Side-chain swaps in a nanobody against a Cerasicoccus STAS domain-containing protein

Target, a STAS domain-containing protein from Cerasicoccus (possibly one domain of it): MSTEHFTVQDLENGRLILLQGQLHAAACGSMNDDLLAVCEETDGPVTFDLGGVSFVASSFLRTVLTVNRAKARDAGFAIINVQPEVKKVFKMAGLWDALGMSKTN

Starting nanobody, numbered sequentially along the chain rather than by an antibody scheme: QVQLQESGGGLVQAGGSLRLSCAASGNTFSIDVMGWYRQAPGKEREFVAAIFDGDLTFYADSVKGRFTISRDNAKNTVYLQMNSLKPEDTAVYYCASIDNGYWGQGTQVTVSS

Predicted structure:
Amino acid sequence: MSTEHFTVQDLENGRLILLQGQLHAAACGSMNDDLLAVCEETDGPVTFDLGGVSFVASSFLRTVLTVNRAKARDAGFAIINVQPEVKKVFKMAGLWDALGMSKTN
Amino acid sequence: QVQLQESGGGLVQAGGSLRLSCAASGNTFSIDVMGWYRQAPGKEREFVAAIFDGDLTFYADSVKGRFTISRDNAKNTVYLQMNSLKPEDTAVYYCASIDNGYWGQGTQVTVSS
């Protein structure tokens, strides 16, 4: 599946989701259901690649937490390639260490 | 601009409870995610809890099951109910608007053994 804000790549085990652009509140609202659907139908781990993401609003943090609750304990969830300005948002929200992002970035 | 004012800190014995309040004033309609942080002397400020619009909450592992974050949107106020307090919880507690990066001035919580 491809949308304005993300592309899905099938891996041997799981999926890589390449997000791009500025993920402001409206962008998150338009993509959240599609992202959740991709994550729910994936049998293996899910990785978010934020290399193309230059900005996130707090509503993206909600999306990340929802996916994490669905995937992290069972199949696995990781976030990689986080840009410095986006890292600041995750650290402010207390999620950088809590989501293991210090280990994957 | 948004102003954040913490209250409810104080001295309490281990095993006790405190309820912190954070009143937001000013242009508050854009606030979506509120959080609590704490800083003990000589340590880095650490995340405690966050509350998102729609009552989605997230807690640091060290406080899960003991602390509860909540909000009253009609009063523009966020609360942190702290139960089963330990000496390790001693810190200045800060309220923050995560969306906008605004911080309160902090309120001291001291837990004696």

All structures and binding effects described here are computed predictions, and none is a measurement.

Step 1. The F52I variant is predicted to bind the target less strongly than the running best, here the starting design. In CDR2, Phe52 rests against Leu61, Arg62 and Leu65 of a target helix, whereas the Ile52 variant cannot be placed reliably. In this setting, the smaller side chain may cover too little of the helix. Phe52 stays.

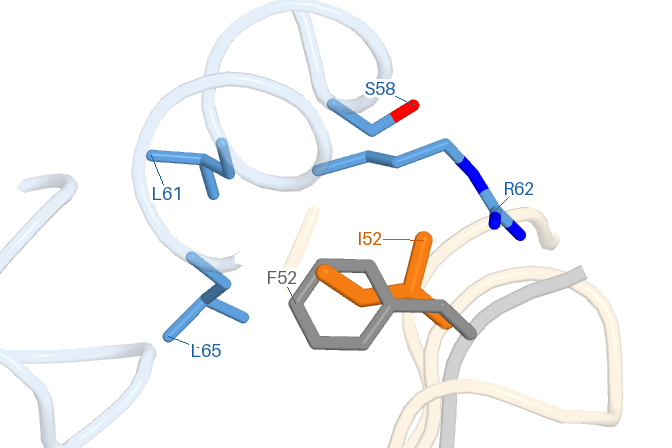
The F52I swap beside target Ser58, Leu61, Arg62 and Leu65, with the old side chain gray, the new one orange and target residues blue. Dashes in these pictures mark polar contacts in a single prediction; only those that persist from model to model count as bonds in the text.

Step 2. V33L is expected to leave the binder better able to bind the target. This CDR1 position touches target Ser58 with either side chain, so no new partner explains the gain. The longer leucine may simply fill the space beside the helix more completely. Leu33 enters the running best.

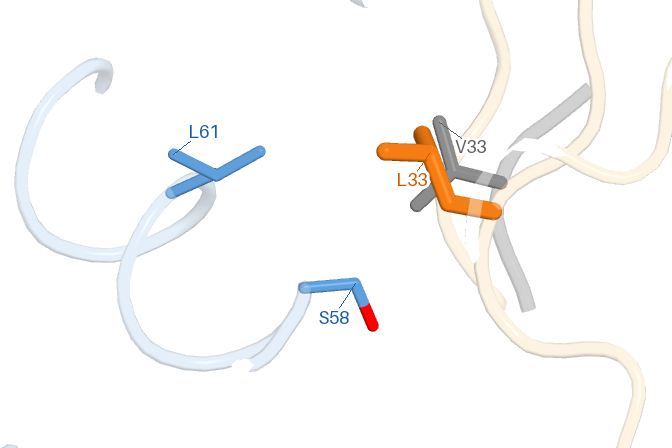
The V33L swap with target Ser58 and Leu61.

Step 3. Following D99T+N100Q, the modelled complex is less stable. In CDR3, Asp99 hydrogen-bonds to target Ser58, while Thr99 lies against target Phe55 instead; binder position 100 makes no lasting contact in either form. The binder shifts, bringing its Asp32 into a hydrogen bond with the target Ser58 backbone, its Phe52 against Ser58 and its Ile98 against target Val89. Losing the aspartate's bond may be the cost, but the swaps are not separated, and both are dropped.

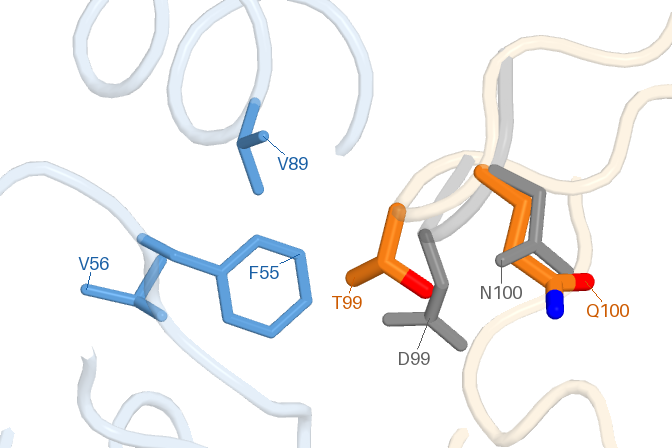
D99T+N100Q with target Phe55, Val56 and Val89, the old binder overlaid on the new pose.

Step 4. For D99F, predicted binding is weaker than for the running best. Binder Phe99 leans on target Ser58 and Leu61, but its ring cannot replace the aspartate's hydrogen bond to Ser58. Together with step 3, this suggests that a polar partner for the serine is worth more here than added nonpolar surface. Asp99 is retained.

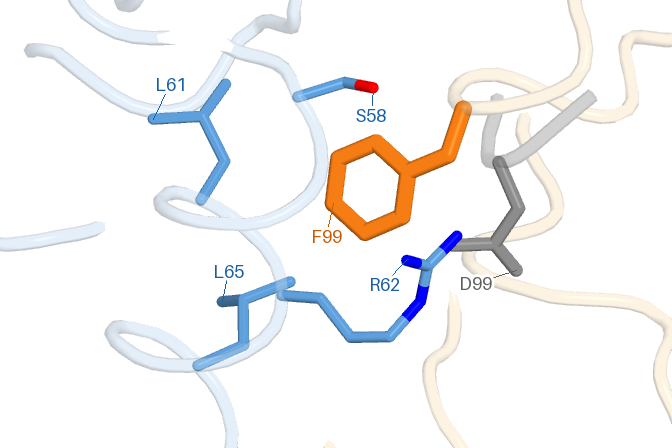
D99F with target Ser58, Leu61, Arg62 and Leu65, the old binder overlaid on the new pose.

Step 5. F52R is predicted to leave the binder far less able to bind. Binder Phe52 now contacts target Leu61 and Arg62, and with arginine in its place no dependable binding arrangement emerges. A positive charge plausibly suits neither the nonpolar leucine nor the like-charged arginine. The swap is discarded.

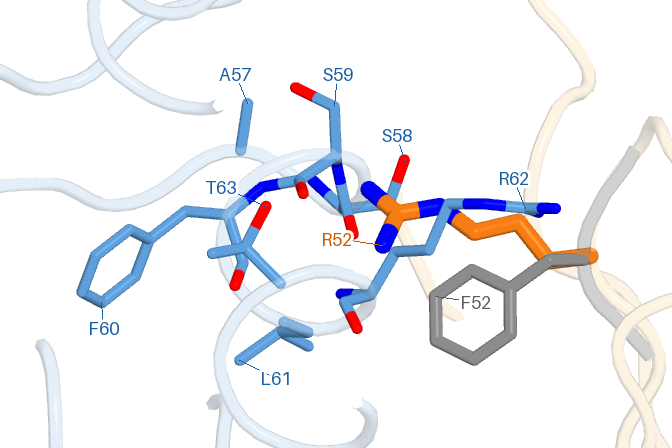
F52R with target Ala57 through Thr63, the variant overlaid on the earlier design's pose.

Step 6. After I98R, the computed complex is much less stable. Ile98 of CDR3 makes a hydrophobic contact with target Met92, while the arginine variant's position on the target is uncertain. A long, charged side chain is probably costly to bury against this nonpolar patch. Ile98 remains.

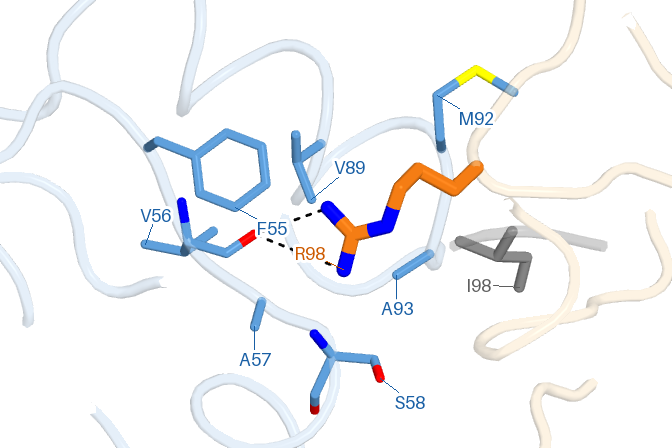
I98R with target Phe55, Val56, Ala57, Ser58, Val89, Met92 and Ala93.

Step 7. The F52L variant is predicted to bind much less strongly than the running best. The binder gives up the ring that meets target Leu61 and Arg62, and no trustworthy complex is obtained. Since leucine is also hydrophobic, side-chain shape seems to matter as well. The running best is unchanged.

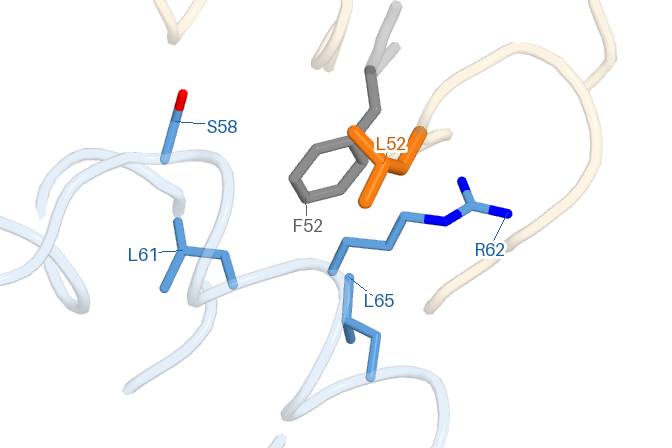
F52L with target Ser58, Leu61, Arg62 and Leu65.

Step 8. F52D+L56F is expected to reduce the binder's ability to bind sharply. In CDR2, Phe52 covers target Leu61 and Arg62, and Leu56 touches target Leu65; the variant has no well-defined placement. Aspartate could in principle pair with Arg62, but it would also put charge beside Leu61, and the new ring may crowd the helix. Neither swap can be singled out, and neither is kept.

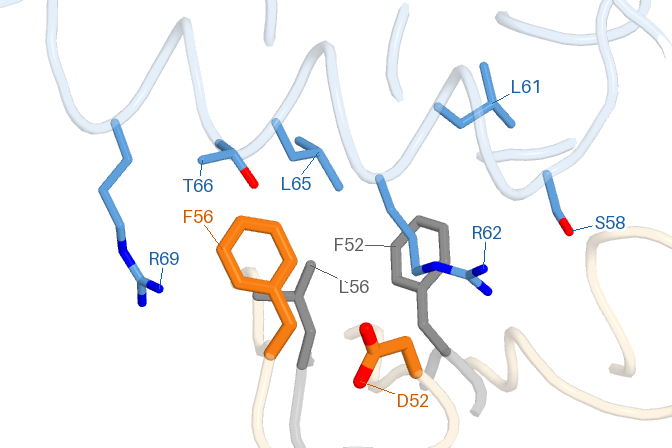
F52D+L56F with target Ser58, Leu61, Arg62, Leu65, Thr66 and Arg69.

Step 9. With L56I, the complex is predicted to be far less stable. Binder Leu56 sits against target Leu65, but the isoleucine variant does not settle convincingly on the target. The side chains are isomers, so branching nearer the backbone may disturb the loop or its fit, although the contacts do not explain so large a loss. Leu56 stays.

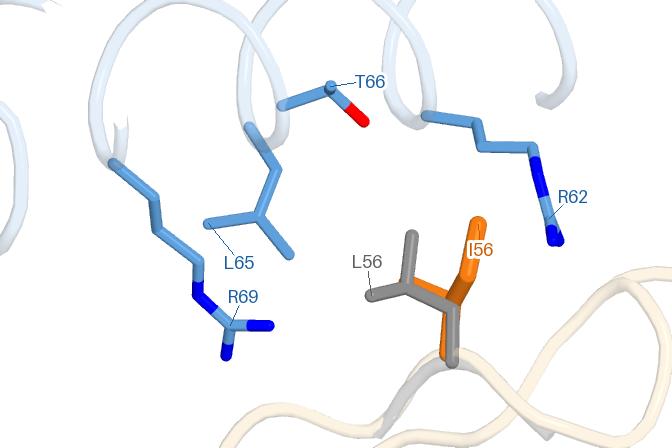
L56I with target Arg62, Leu65, Thr66 and Arg69, the variant overlaid on the earlier design's pose.

Step 10. For F52Q+S97W, computed binding is far weaker than for the running best. Binder Phe52 contacts target Leu61 and Arg62, Ser97 in CDR3 has no persistent partner, and the variant's binding geometry is unresolved. A polar amide facing Leu61 could be responsible, as could the bulk of tryptophan. Both swaps are set aside.

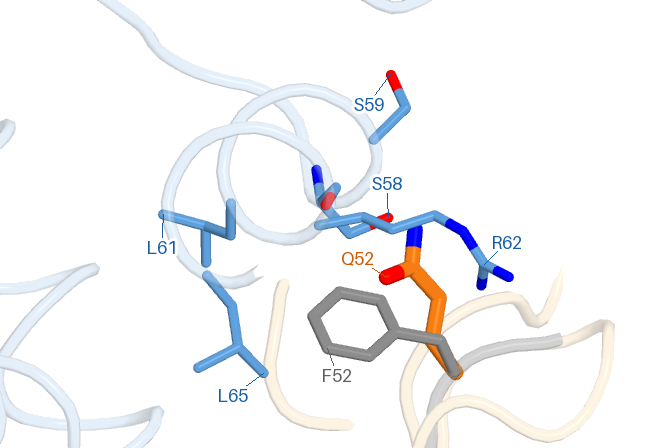
The F52Q swap with target Ser58, Ser59, Leu61, Arg62 and Leu65.

Step 11. F52L+F58Y is predicted to leave the binder much less able to bind. Binder Phe52 meets target Leu61 and Arg62, while Phe58, also in CDR2, lies against target Leu65, Leu95 and Ala98. The variant cannot be positioned with confidence. F52L alone gives a large loss in step 7, so little can be inferred about the tyrosine. Neither swap is carried forward.

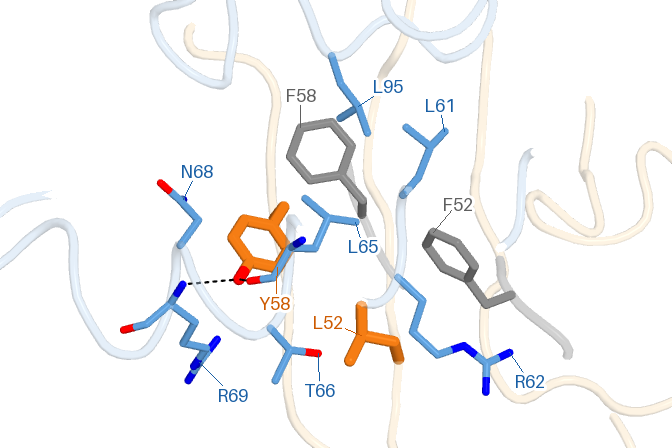
F52L+F58Y with target Leu61, Arg62, Leu65, Thr66, Asn68, Arg69 and Leu95.

Step 12. Following T57Q+F58N, the modelled complex is more stable. Binder position 57, in CDR2, keeps its backbone hydrogen bond to target Arg69. Binder Asn58 trades the ring's contacts with target Leu65, Leu95 and Ala98 for hydrogen bonds to the backbone of target Ala93 and Gly94, and binder Phe52 gains contact with Ala93. A small amide plausibly suits backbone groups exposed where a helix gives way to a loop, though the gain belongs to the pair. Both swaps join the running best.

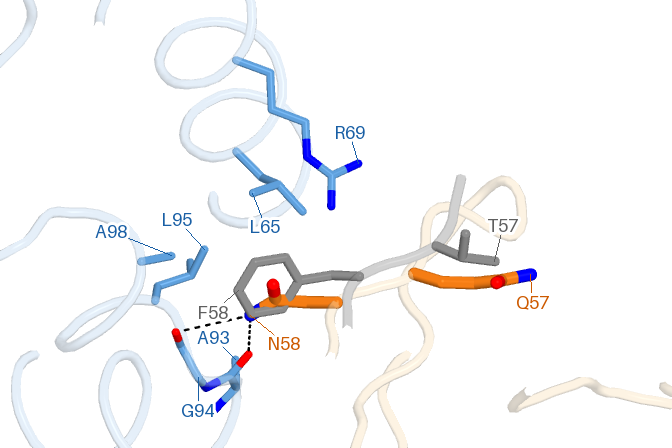
T57Q+F58N with target Leu65, Arg69, Ala93, Gly94, Leu95 and Ala98.

Step 13. The Q57V variant is predicted to bind about as strongly as the running best. Either binder residue hydrogen-bonds to target Arg69 through its backbone, which probably explains why the side chain matters little. This hints that Asn58 is the more important part of step 12, although F58N is not tested alone. Gln57 is retained.

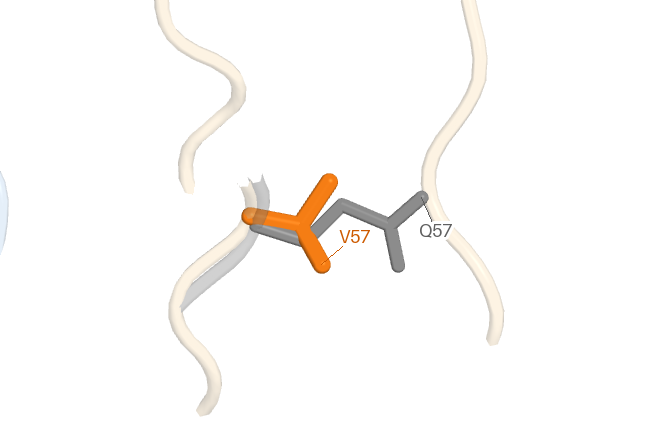
The Q57V swap, with no target residue near enough to be drawn.

Step 14. L33Q+L56Q is expected to leave the binder less able to bind. Binder Gln33 keeps the leucine's contact with target Ser58 and adds a hydrogen bond to it. Binder Gln56 still touches target Arg62, but exchanges contact with target Leu65 for a hydrogen bond to target Thr66. The new bonds may not repay the cost of stripping water from the amides and losing hydrophobic contact. The individual effects are unknown, and both leucines stay.

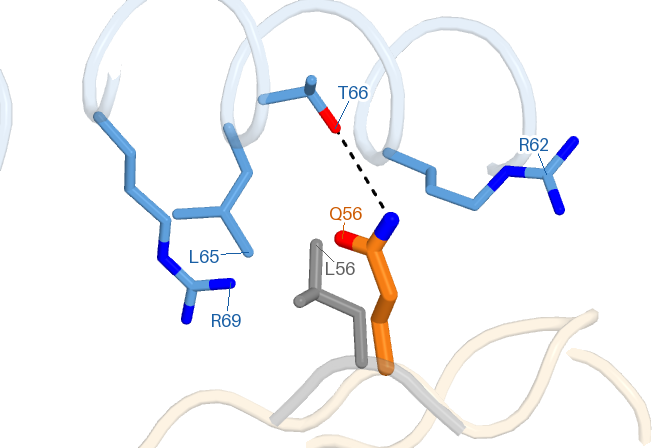
The L56Q swap with target Arg62, Leu65, Thr66 and Arg69.

Step 15. After G54P, the computed complex is about equally stable. Gly54 of CDR2 has no steady partner, whereas proline touches target Arg62, and binder Asp99 recovers a hydrogen bond to target Ser58 that the running best lacks. However, binder Asp53 loses its salt bridge to Arg62, and binder Phe52 parts from target Ala93. Gains and losses appear to cancel, and Gly54 remains.

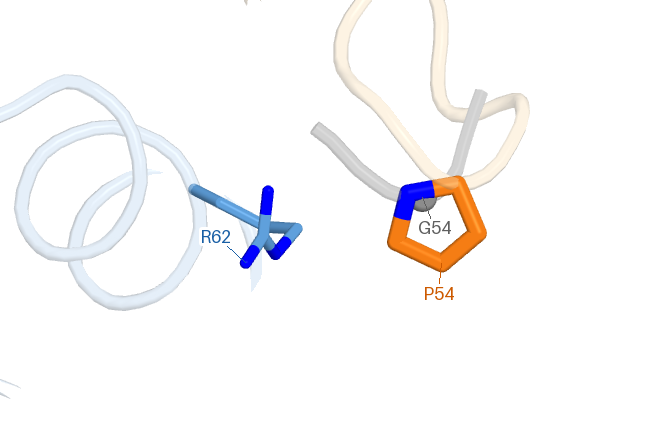
G54P with target Arg62.

Step 16. F52I, now on a binder carrying Leu33, Gln57 and Asn58, is predicted to bind more strongly than the running best. Binder Phe52 spreads across target Leu61, Arg62, Leu65, Ala93 and Leu95, while Ile52 touches only Leu61 and Leu95. Binder Leu33 now reaches Leu61, and binder Asp53 moves against target Ser58 and Arg62, although binder Gln57 loses its backbone bond to target Arg69. The compact side chain may let its neighbours approach the helix, and the reversal from step 1 suggests that this depends on the intervening swaps. Ile52 is carried forward.

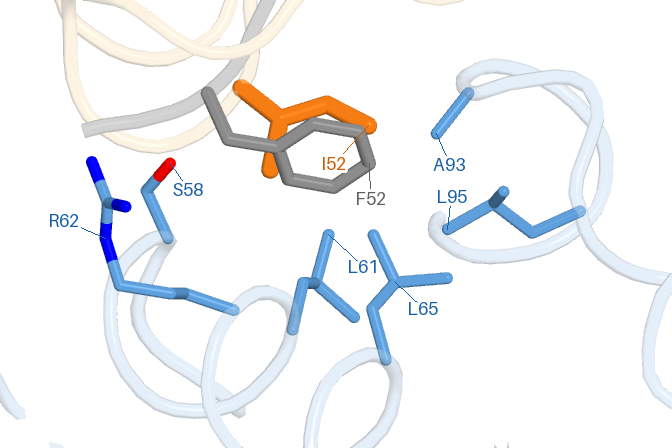
F52I with target Ser58, Leu61, Arg62, Leu65, Ala93 and Leu95.

Step 17. L33V is predicted to leave the binder far less able to bind. Binder Leu33 touches target Ser58 and Leu61, but valine reaches only Ser58. Binder Ile52 leaves target Leu95 and meets Ser58, while binder Asp53 loses its contact with target Ser59 and its backbone hydrogen bond to target Arg62. In agreement with step 2, leucine's length appears useful, here perhaps also by holding CDR2 in position. Leu33 is kept.

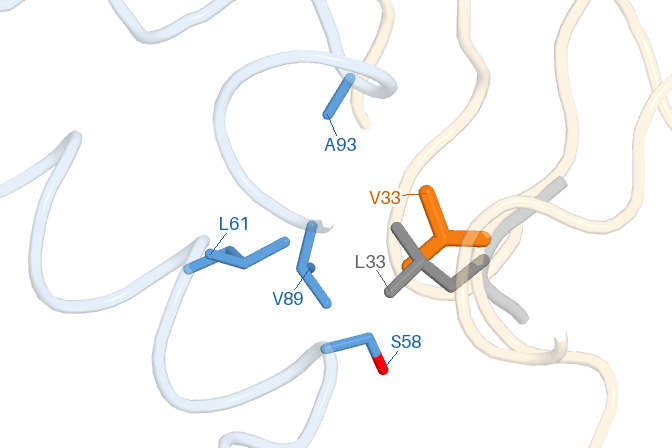
L33V with target Ser58, Leu61, Val89 and Ala93.

The best design overall is that of step 16, which carries V33L+F52I+T57Q+F58N. It is predicted to bind far more strongly than the starting design, and its interface is modelled with confidence.

Final nanobody: QVQLQESGGGLVQAGGSLRLSCAASGNTFSIDLMGWYRQAPGKEREFVAAIIDGDLQNYADSVKGRFTISRDNAKNTVYLQMNSLKPEDTAVYYCASIDNGYWGQGTQVTVSS

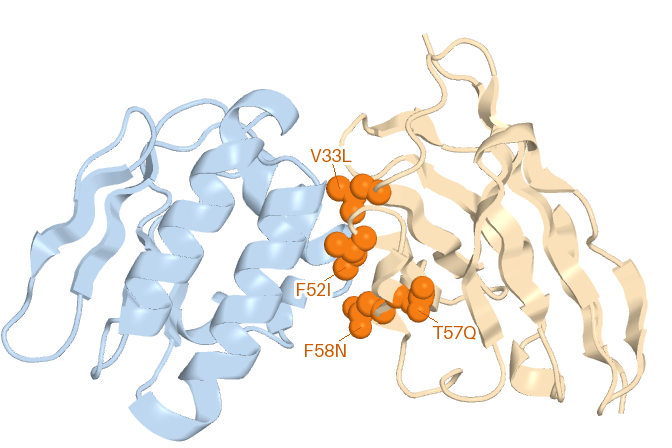
The whole final complex, with the target pale blue, the binder pale orange and side chains that differ from the start shown as orange spheres.

On the target helix spanning Ser58 to Leu65, the predictions favor closely fitted hydrophobic side chains with acidic residues alongside. Binder Leu33 covers target Ser58 and Leu61, and binder Ile52 bridges target Leu61 and Leu95, with isoleucine preferred over phenylalanine only in the later background. Target Arg62 forms salt bridges with binder Asp53 and Asp55 and is flanked by binder Leu56. Asp53 also makes backbone hydrogen bonds with target Ser58 and Arg62.

Around target Val89 to Gly94, the predictions favor nonpolar cover combined with hydrogen bonds to the target backbone. Binder Ile98 contacts Val89, Met92 and Ala93, supported by binder Phe47, Ala50 and Trp103. Binder Tyr37 bonds to the backbone of Met92, and binder Asn58 to that of Ala93 and Gly94.

In the binder, the predictions argue against arginine at 52 or 98, leucine at 52, isoleucine at 56, valine at 33, and glutamines at 33 and 56 together. Aspartate is preferred at 99 in the variants tried, although it makes no steady contact in the final model. Positions 54 and 57 tolerate proline and valine, respectively. As position 52 shows, each preference may change when neighbouring side chains do.